# Reading a minibinder's interface with GCN5

The starting design is a 90-residue minibinder lying against a bacterial GCN5 N-acetyltransferase.

Target: MLPLLYKYYSSGIWLTDDERDLVGVAYFAPERMTEGTWNLYLIAIHPKYQKRGRGTALLAQIEKMLVERGERILLVETSGLESFKYVRDFYHKCGFEEEARIRDFYQVGEDKIVFRKVLVT

Starting design: MKKKLEKKLKKKLKKLKKVMKKILKKMGGKENATVKVSDGDDDDDDEFFFKISREEVRKIIRFLDDVLESIENGKPPFVTIRFFRLFAVR

The binder's second and third strands pair with the target's backbone at Gly12 and along Tyr41 to Ile45. Its first helix reaches the target's Phe84, and its second lies across Val25 and His46. All structures and outcomes here are computed, and none has been checked by experiment.

## Phe48His and Asp66Ser

The binder's Phe48 touches the target's Ser10, and Asp66 hydrogen-bonds to the target's His46. Do Phe48His and Asp66Ser raise binding?

Prediction: They do, greatly, giving a new running best. The binder shifts, Ser66 keeps its partner, and His48 hydrogen-bonds to the target's Tyr27 beside Ala29 and Tyr41. A polar ring may suit these tyrosines, though either mutation could be responsible.

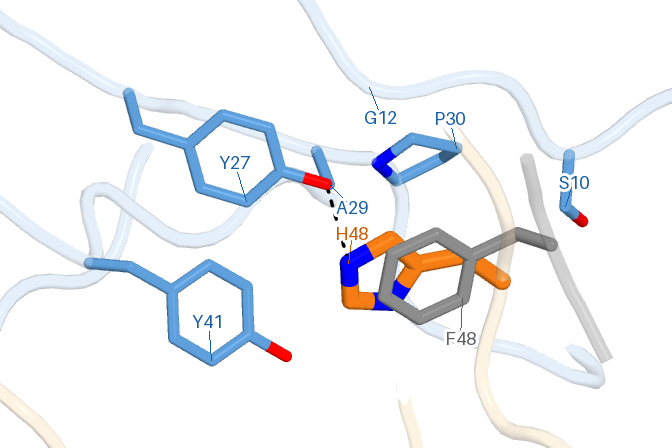
Phe48His near the target's Tyr27, Ala29 and Tyr41, with the old side chain gray, the new orange and target residues blue. Here and below, any dashes link polar atoms that lie close in one sampled model; a bond that most other predictions lack is treated as absent in the text.

## Asp45Pro and Phe63Tyr

Asp45 grazes the target's Arg32, while Phe63 rests on target residues Leu22 to Val25. Would Asp45Pro and Phe63Tyr improve the binder?

Prediction: Probably not; it looks far worse. Tyr63 gains backbone hydrogen bonds but leaves the target's Val23 and Gly24, suggesting that its hydroxyl displaces the ring. Pro45 may also contribute.

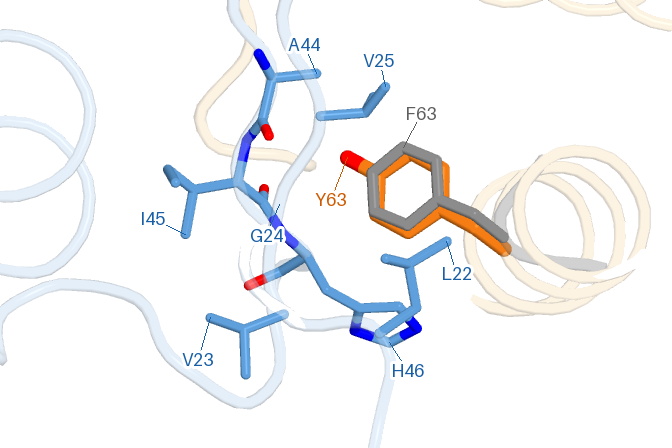
Phe63Tyr near the target's Leu22 to Val25 and Ala44 to His46.

## Glu56Met and Phe78Leu

Glu56 has no steady partner, while Phe78 sits among the target's Ile45, Val87 and Phe90. What do Glu56Met and Phe78Leu do to binding?

Prediction: It strengthens, and both mutations are kept. Met56 reaches the target's Thr16, and Leu78 holds the same hydrophobic patch, adding a backbone hydrogen bond to Gln50. Either could explain the gain.

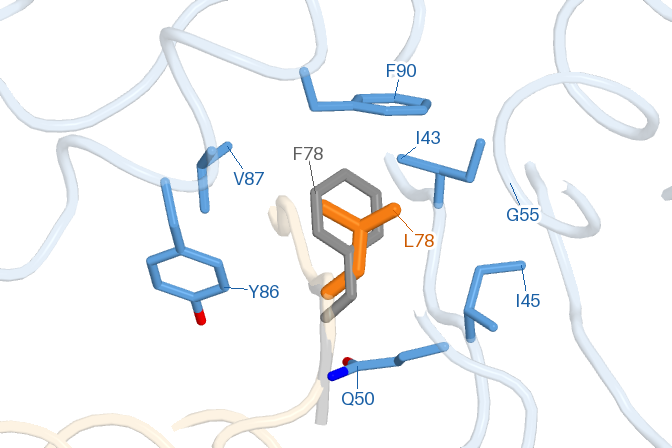
Phe78Leu near the target's Ile45, Val87 and Phe90.

## Asp39Leu and Pro77Tyr

Asp39 hydrogen-bonds to the target's Tyr41, and Pro77 touches the target's Pro47. True or false: Asp39Leu and Pro77Tyr change binding very little?

Prediction: False; it deteriorates. Leu39 cannot make that hydrogen bond, and although Tyr77 reaches the target's Gln50, the loop may miss proline's rigidity.

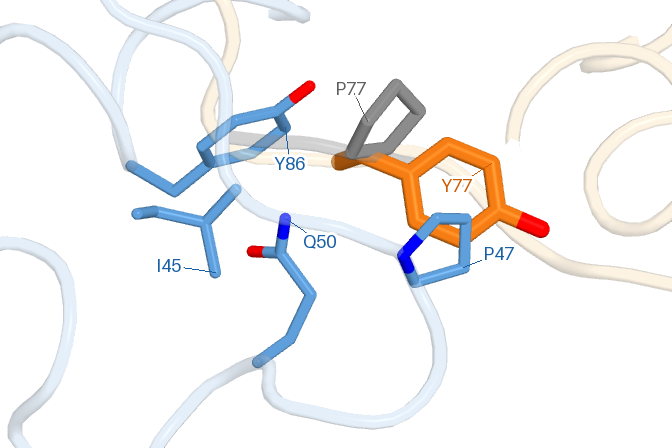
Pro77Tyr near the target's Pro47, Gln50 and Tyr86.

## Leu16Glu and Ile52Glu

Leu16 contacts the target's Leu42, and Ile52 the target's Trp14. Do Leu16Glu and Ile52Glu make the binder stickier?

Prediction: No, far less sticky. The binder can no longer be placed reliably. Burying charges among greasy side chains probably disrupts the interface or the fold.

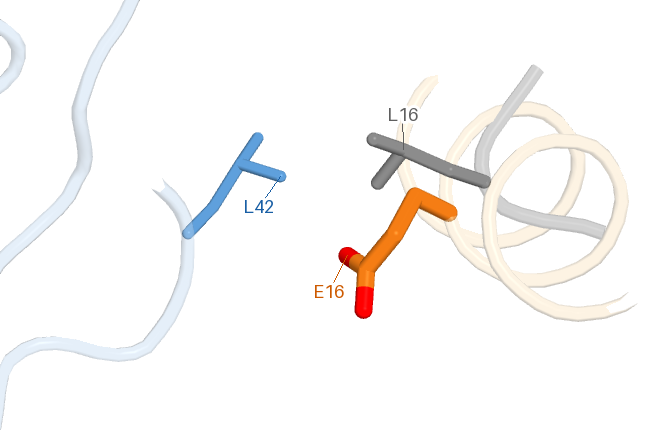
Leu16Glu near the target's Leu42.

## Leu5Asp and Pro76Asp

Leu5 lies against the target's Ser83 and Phe84, and Pro76 against the target's Tyr86. Do Leu5Asp and Pro76Asp raise binding?

Prediction: They do, and this variant becomes the running best. Asp5 hydrogen-bonds to the target's Ser83, and Met1 settles onto the target's Phe84 and Tyr86, perhaps anchoring the binder's N-terminus. Asp76 retains a backbone bond to the target's Gln50.

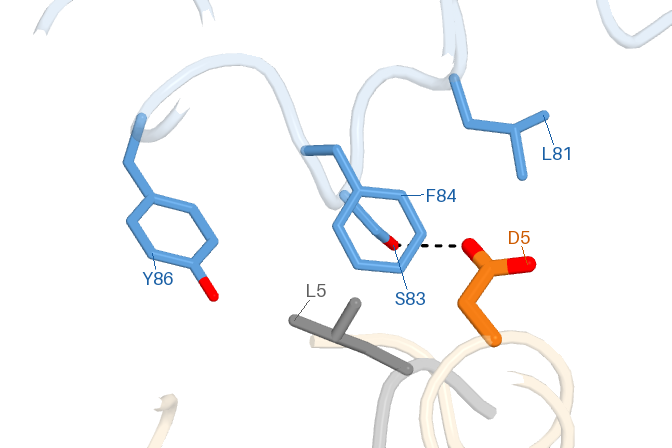
Leu5Asp near the target's Ser83 and Phe84.

## Phe50Gly and Asp76Ser

Phe50 covers the target's Gly12, Trp14 and Tyr27, while Asp76 binds through its backbone. Would Phe50Gly and Asp76Ser improve the binder?

Prediction: Probably not; it looks worse. Ser76 preserves the backbone bond, but Gly50 leaves the aromatic patch almost bare, the likelier cause.

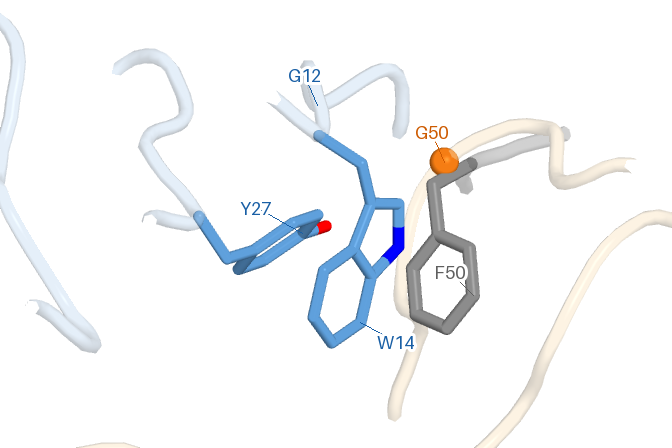
Phe50Gly near the target's Gly12, Trp14 and Tyr27.

## Phe63Ile and Val67Ile

Phe63 stretches from the target's Leu22 to Ala44, and Val67 touches the target's His46 and Pro47. How do Phe63Ile and Val67Ile affect binding?

Prediction: It is essentially unchanged, so the running best stays. Ile63 gives up the target's Ala44 and Ile67 picks it up, so one may compensate for the other.

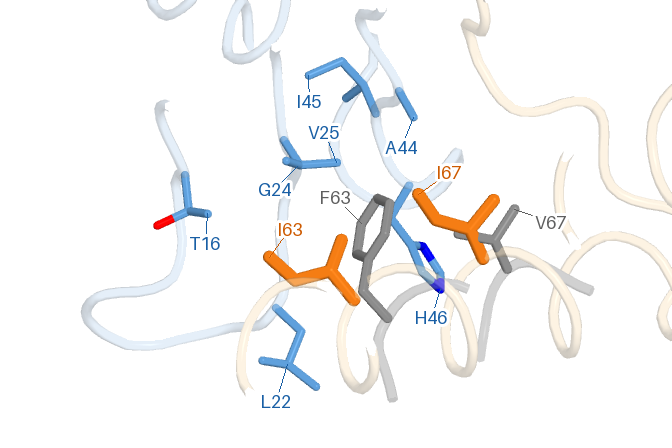
Phe63Ile and Val67Ile near the target's Leu22, Val25, Ala44 and His46.

## Lys8Arg and Asp45Glu

Lys8 forms a salt bridge with the target's Glu110, and Asp45 has no lasting contact. True or false: Lys8Arg and Asp45Glu change binding very little?

Prediction: True, and neither is kept. Both preserve charge: Arg8 maintains the bridge, while Glu45 only brushes the target.

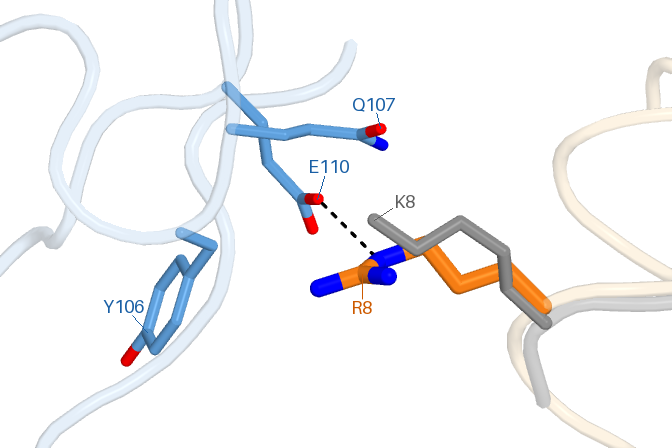
Lys8Arg near the target's Gln107 and Glu110.

## Arg82Gln and Phe84Arg

Arg82 bonds to the target's Asn39 and Glu77, and the binder's Phe84 leans on the target's Tyr27 and Tyr41. Do Arg82Gln and Phe84Arg make it stickier?

Prediction: No, less sticky. Gln82 loses the side-chain hydrogen bond and salt bridge, and Arg84 leaves the tyrosines. Either loss could matter.

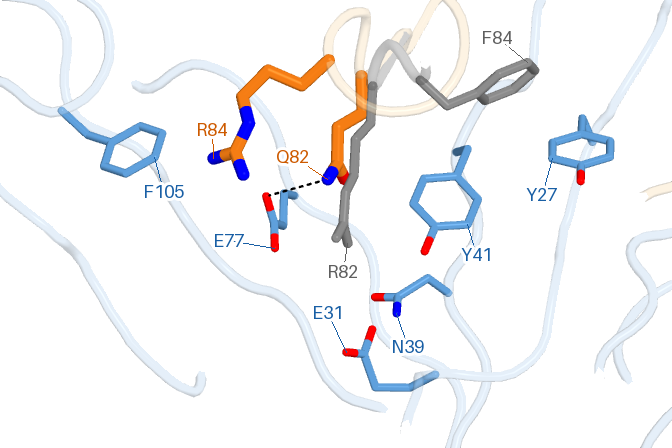
Arg82Gln and Phe84Arg near the target's Tyr27, Asn39, Tyr41 and Glu77.

## Ser70Ala and Asp76Gln

Ser70 touches the target's Pro47, and Asp76's backbone bonds to the target's Gln50. Do Ser70Ala and Asp76Gln raise binding?

Prediction: They don't; it stays flat, and the running best stands. Both contacts survive, suggesting that neither needs the original side chain.

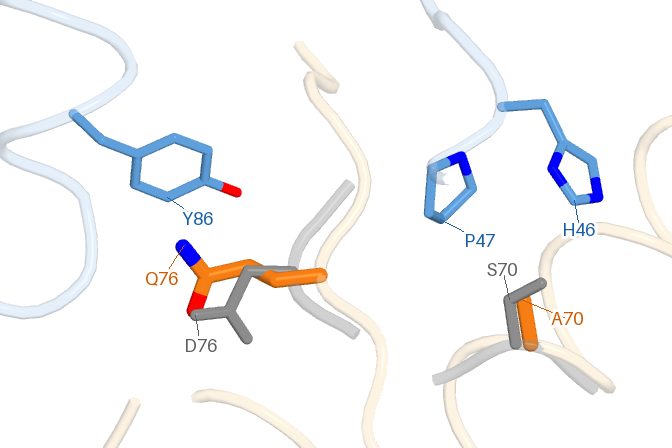
Asp76Gln and Ser70Ala near the target's His46, Pro47 and Tyr86.

## His48Tyr and Thr80Phe

His48 and Thr80 hydrogen-bond to the target's Tyr27 and Tyr91, respectively. Would His48Tyr and Thr80Phe improve the binder?

Prediction: Probably not; it looks much worse. Both bonds vanish as Tyr48 turns toward the target's Arg32 and Phe80 spreads over target residues Val76 to Thr78. Extra bulk seems a poor substitute for well-placed polar groups.

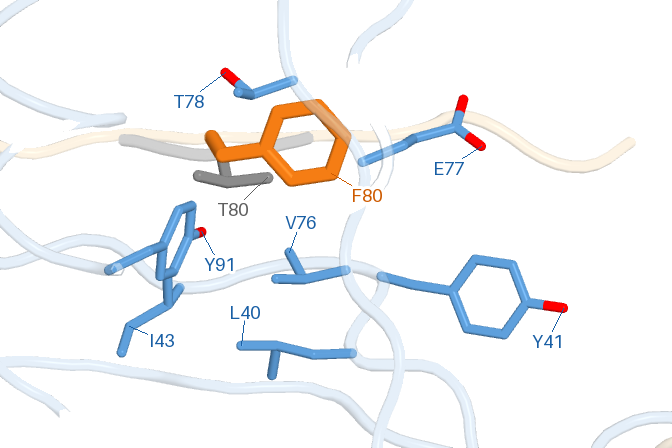
Thr80Phe near the target's Val76, Glu77, Thr78 and Tyr91.

## Lys59Ile and Arg82Trp

Lys59 and Arg82 form salt bridges with the target's Asp18 and Glu77, respectively. What do Lys59Ile and Arg82Trp do to binding?

Prediction: It weakens. The new residues touch those acids without balancing their charge, a plausible cost, and Trp82 also loses backbone pairing with the target's Tyr41.

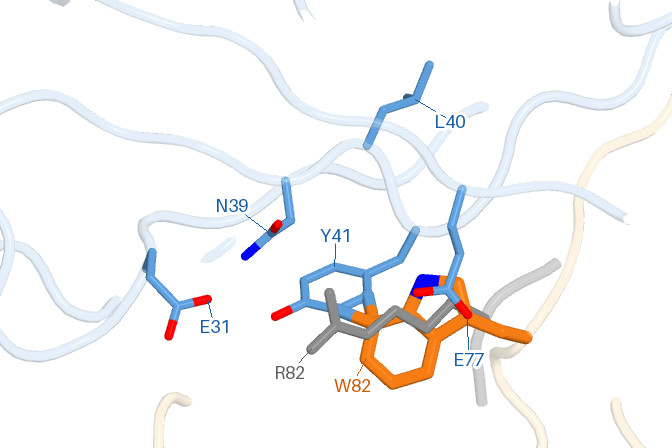
Arg82Trp near the target's Asn39, Tyr41 and Glu77.

## Asp76Arg and Pro77Arg

The backbones of Asp76 and Pro77 bond to the target's Gln50 and Tyr86, respectively. True or false: Asp76Arg and Pro77Arg change binding very little?

Prediction: False; it deteriorates sharply. Arg76 loses its bond, Arg77 leaves the target's Pro47, and N-terminal contacts loosen. Adjacent positive charges, or losing proline, may reshape the loop.

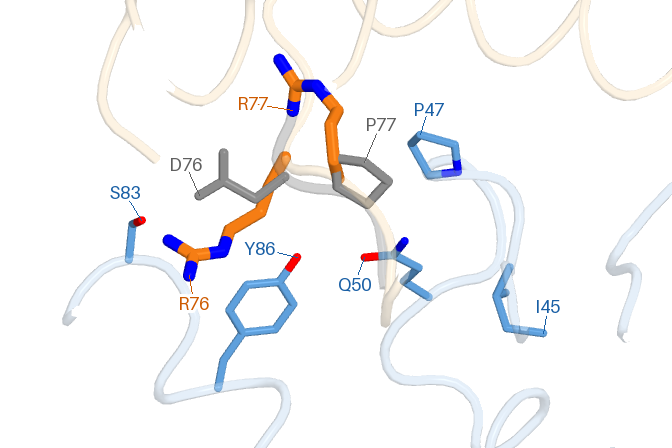
Pro77Arg and Asp76Arg near the target's Pro47, Gln50 and Tyr86.

## Met1Tyr and Glu47Asp

Met1 rests on the target's Phe84 and Tyr86, while Glu47 touches the target's Arg32 near the like-charged Glu31. Do Met1Tyr and Glu47Asp make the binder stickier?

Prediction: No, less sticky. Asp47 finds a hydrogen bond to the target's Tyr41, but Tyr1 has no stable contact, possibly freeing the N-terminus.

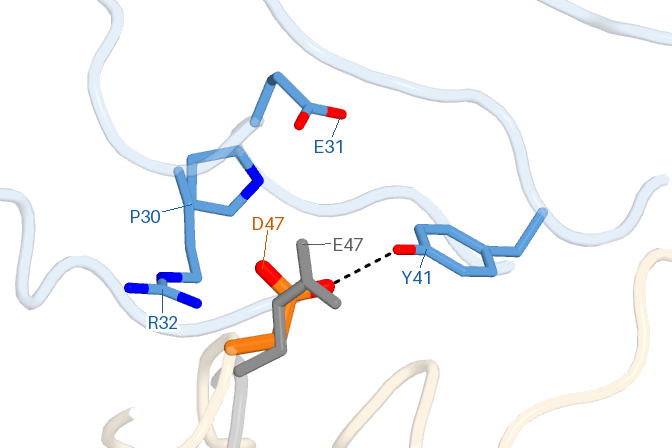
Glu47Asp near the target's Glu31, Arg32 and Tyr41.

## Asp5Leu and Leu78His

Asp5 hydrogen-bonds to the target's Ser83, and Leu78 nestles against the target's Ile45, Val87 and Phe90. Do Asp5Leu and Leu78His raise binding?

Prediction: They don't; they lower it. The binder shifts, Leu5 loses the hydrogen bond, and His78 abandons the hydrophobic patch, for which it may be too polar.

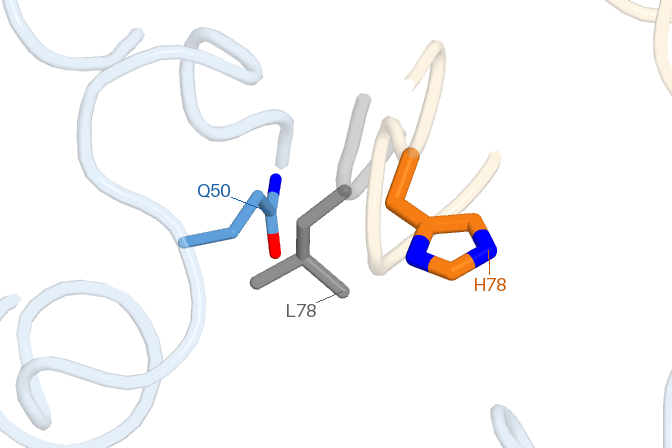
Leu78His near the target's Gln50, with the old binder laid onto the new pose.

## What this target wants

The overall best carries Leu5Asp, Phe48His, Glu56Met, Asp66Ser, Pro76Asp and Phe78Leu. It is predicted to bind far better than the start, with a confidently modelled interface.

Final design: MKKKDEKKLKKKLKKLKKVMKKILKKMGGKENATVKVSDGDDDDDDEHFFKISREMVRKIIRFLDSVLESIENGKDPLVTIRFFRLFAVR

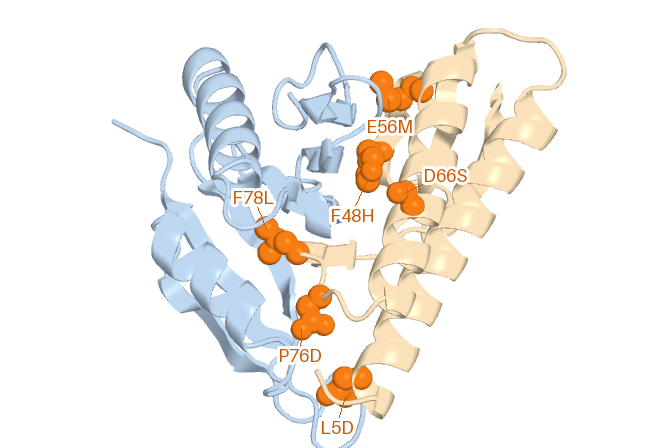
The final complex, target pale blue and binder pale orange, with side chains that differ from the start as orange spheres.

Because mutations come in pairs, individual preferences are inferences. The predictions favor a binder that pairs with the target's backbone and covers its nonpolar surfaces: Phe50 and Ile52 on Trp14, Leu16 on Leu42, a hydrophobic residue at 63 over Val25, Leu78 against Val87 and Phe90, and Met1 on Phe84.

They also favor compact hydrogen-bonding side chains at binder positions 5, 48 and 80, facing the target's Ser83, Tyr27 and Tyr91. Positive charges at 8, 59 and 82 suit the target's Glu110, Asp18 and Glu77.

In the binder, they disfavor acids at 16 and 52, glycine at 50, tyrosine at 63, histidine at 78, large rings replacing His48 and Thr80, and loss of Pro77, especially with arginines at both 76 and 77.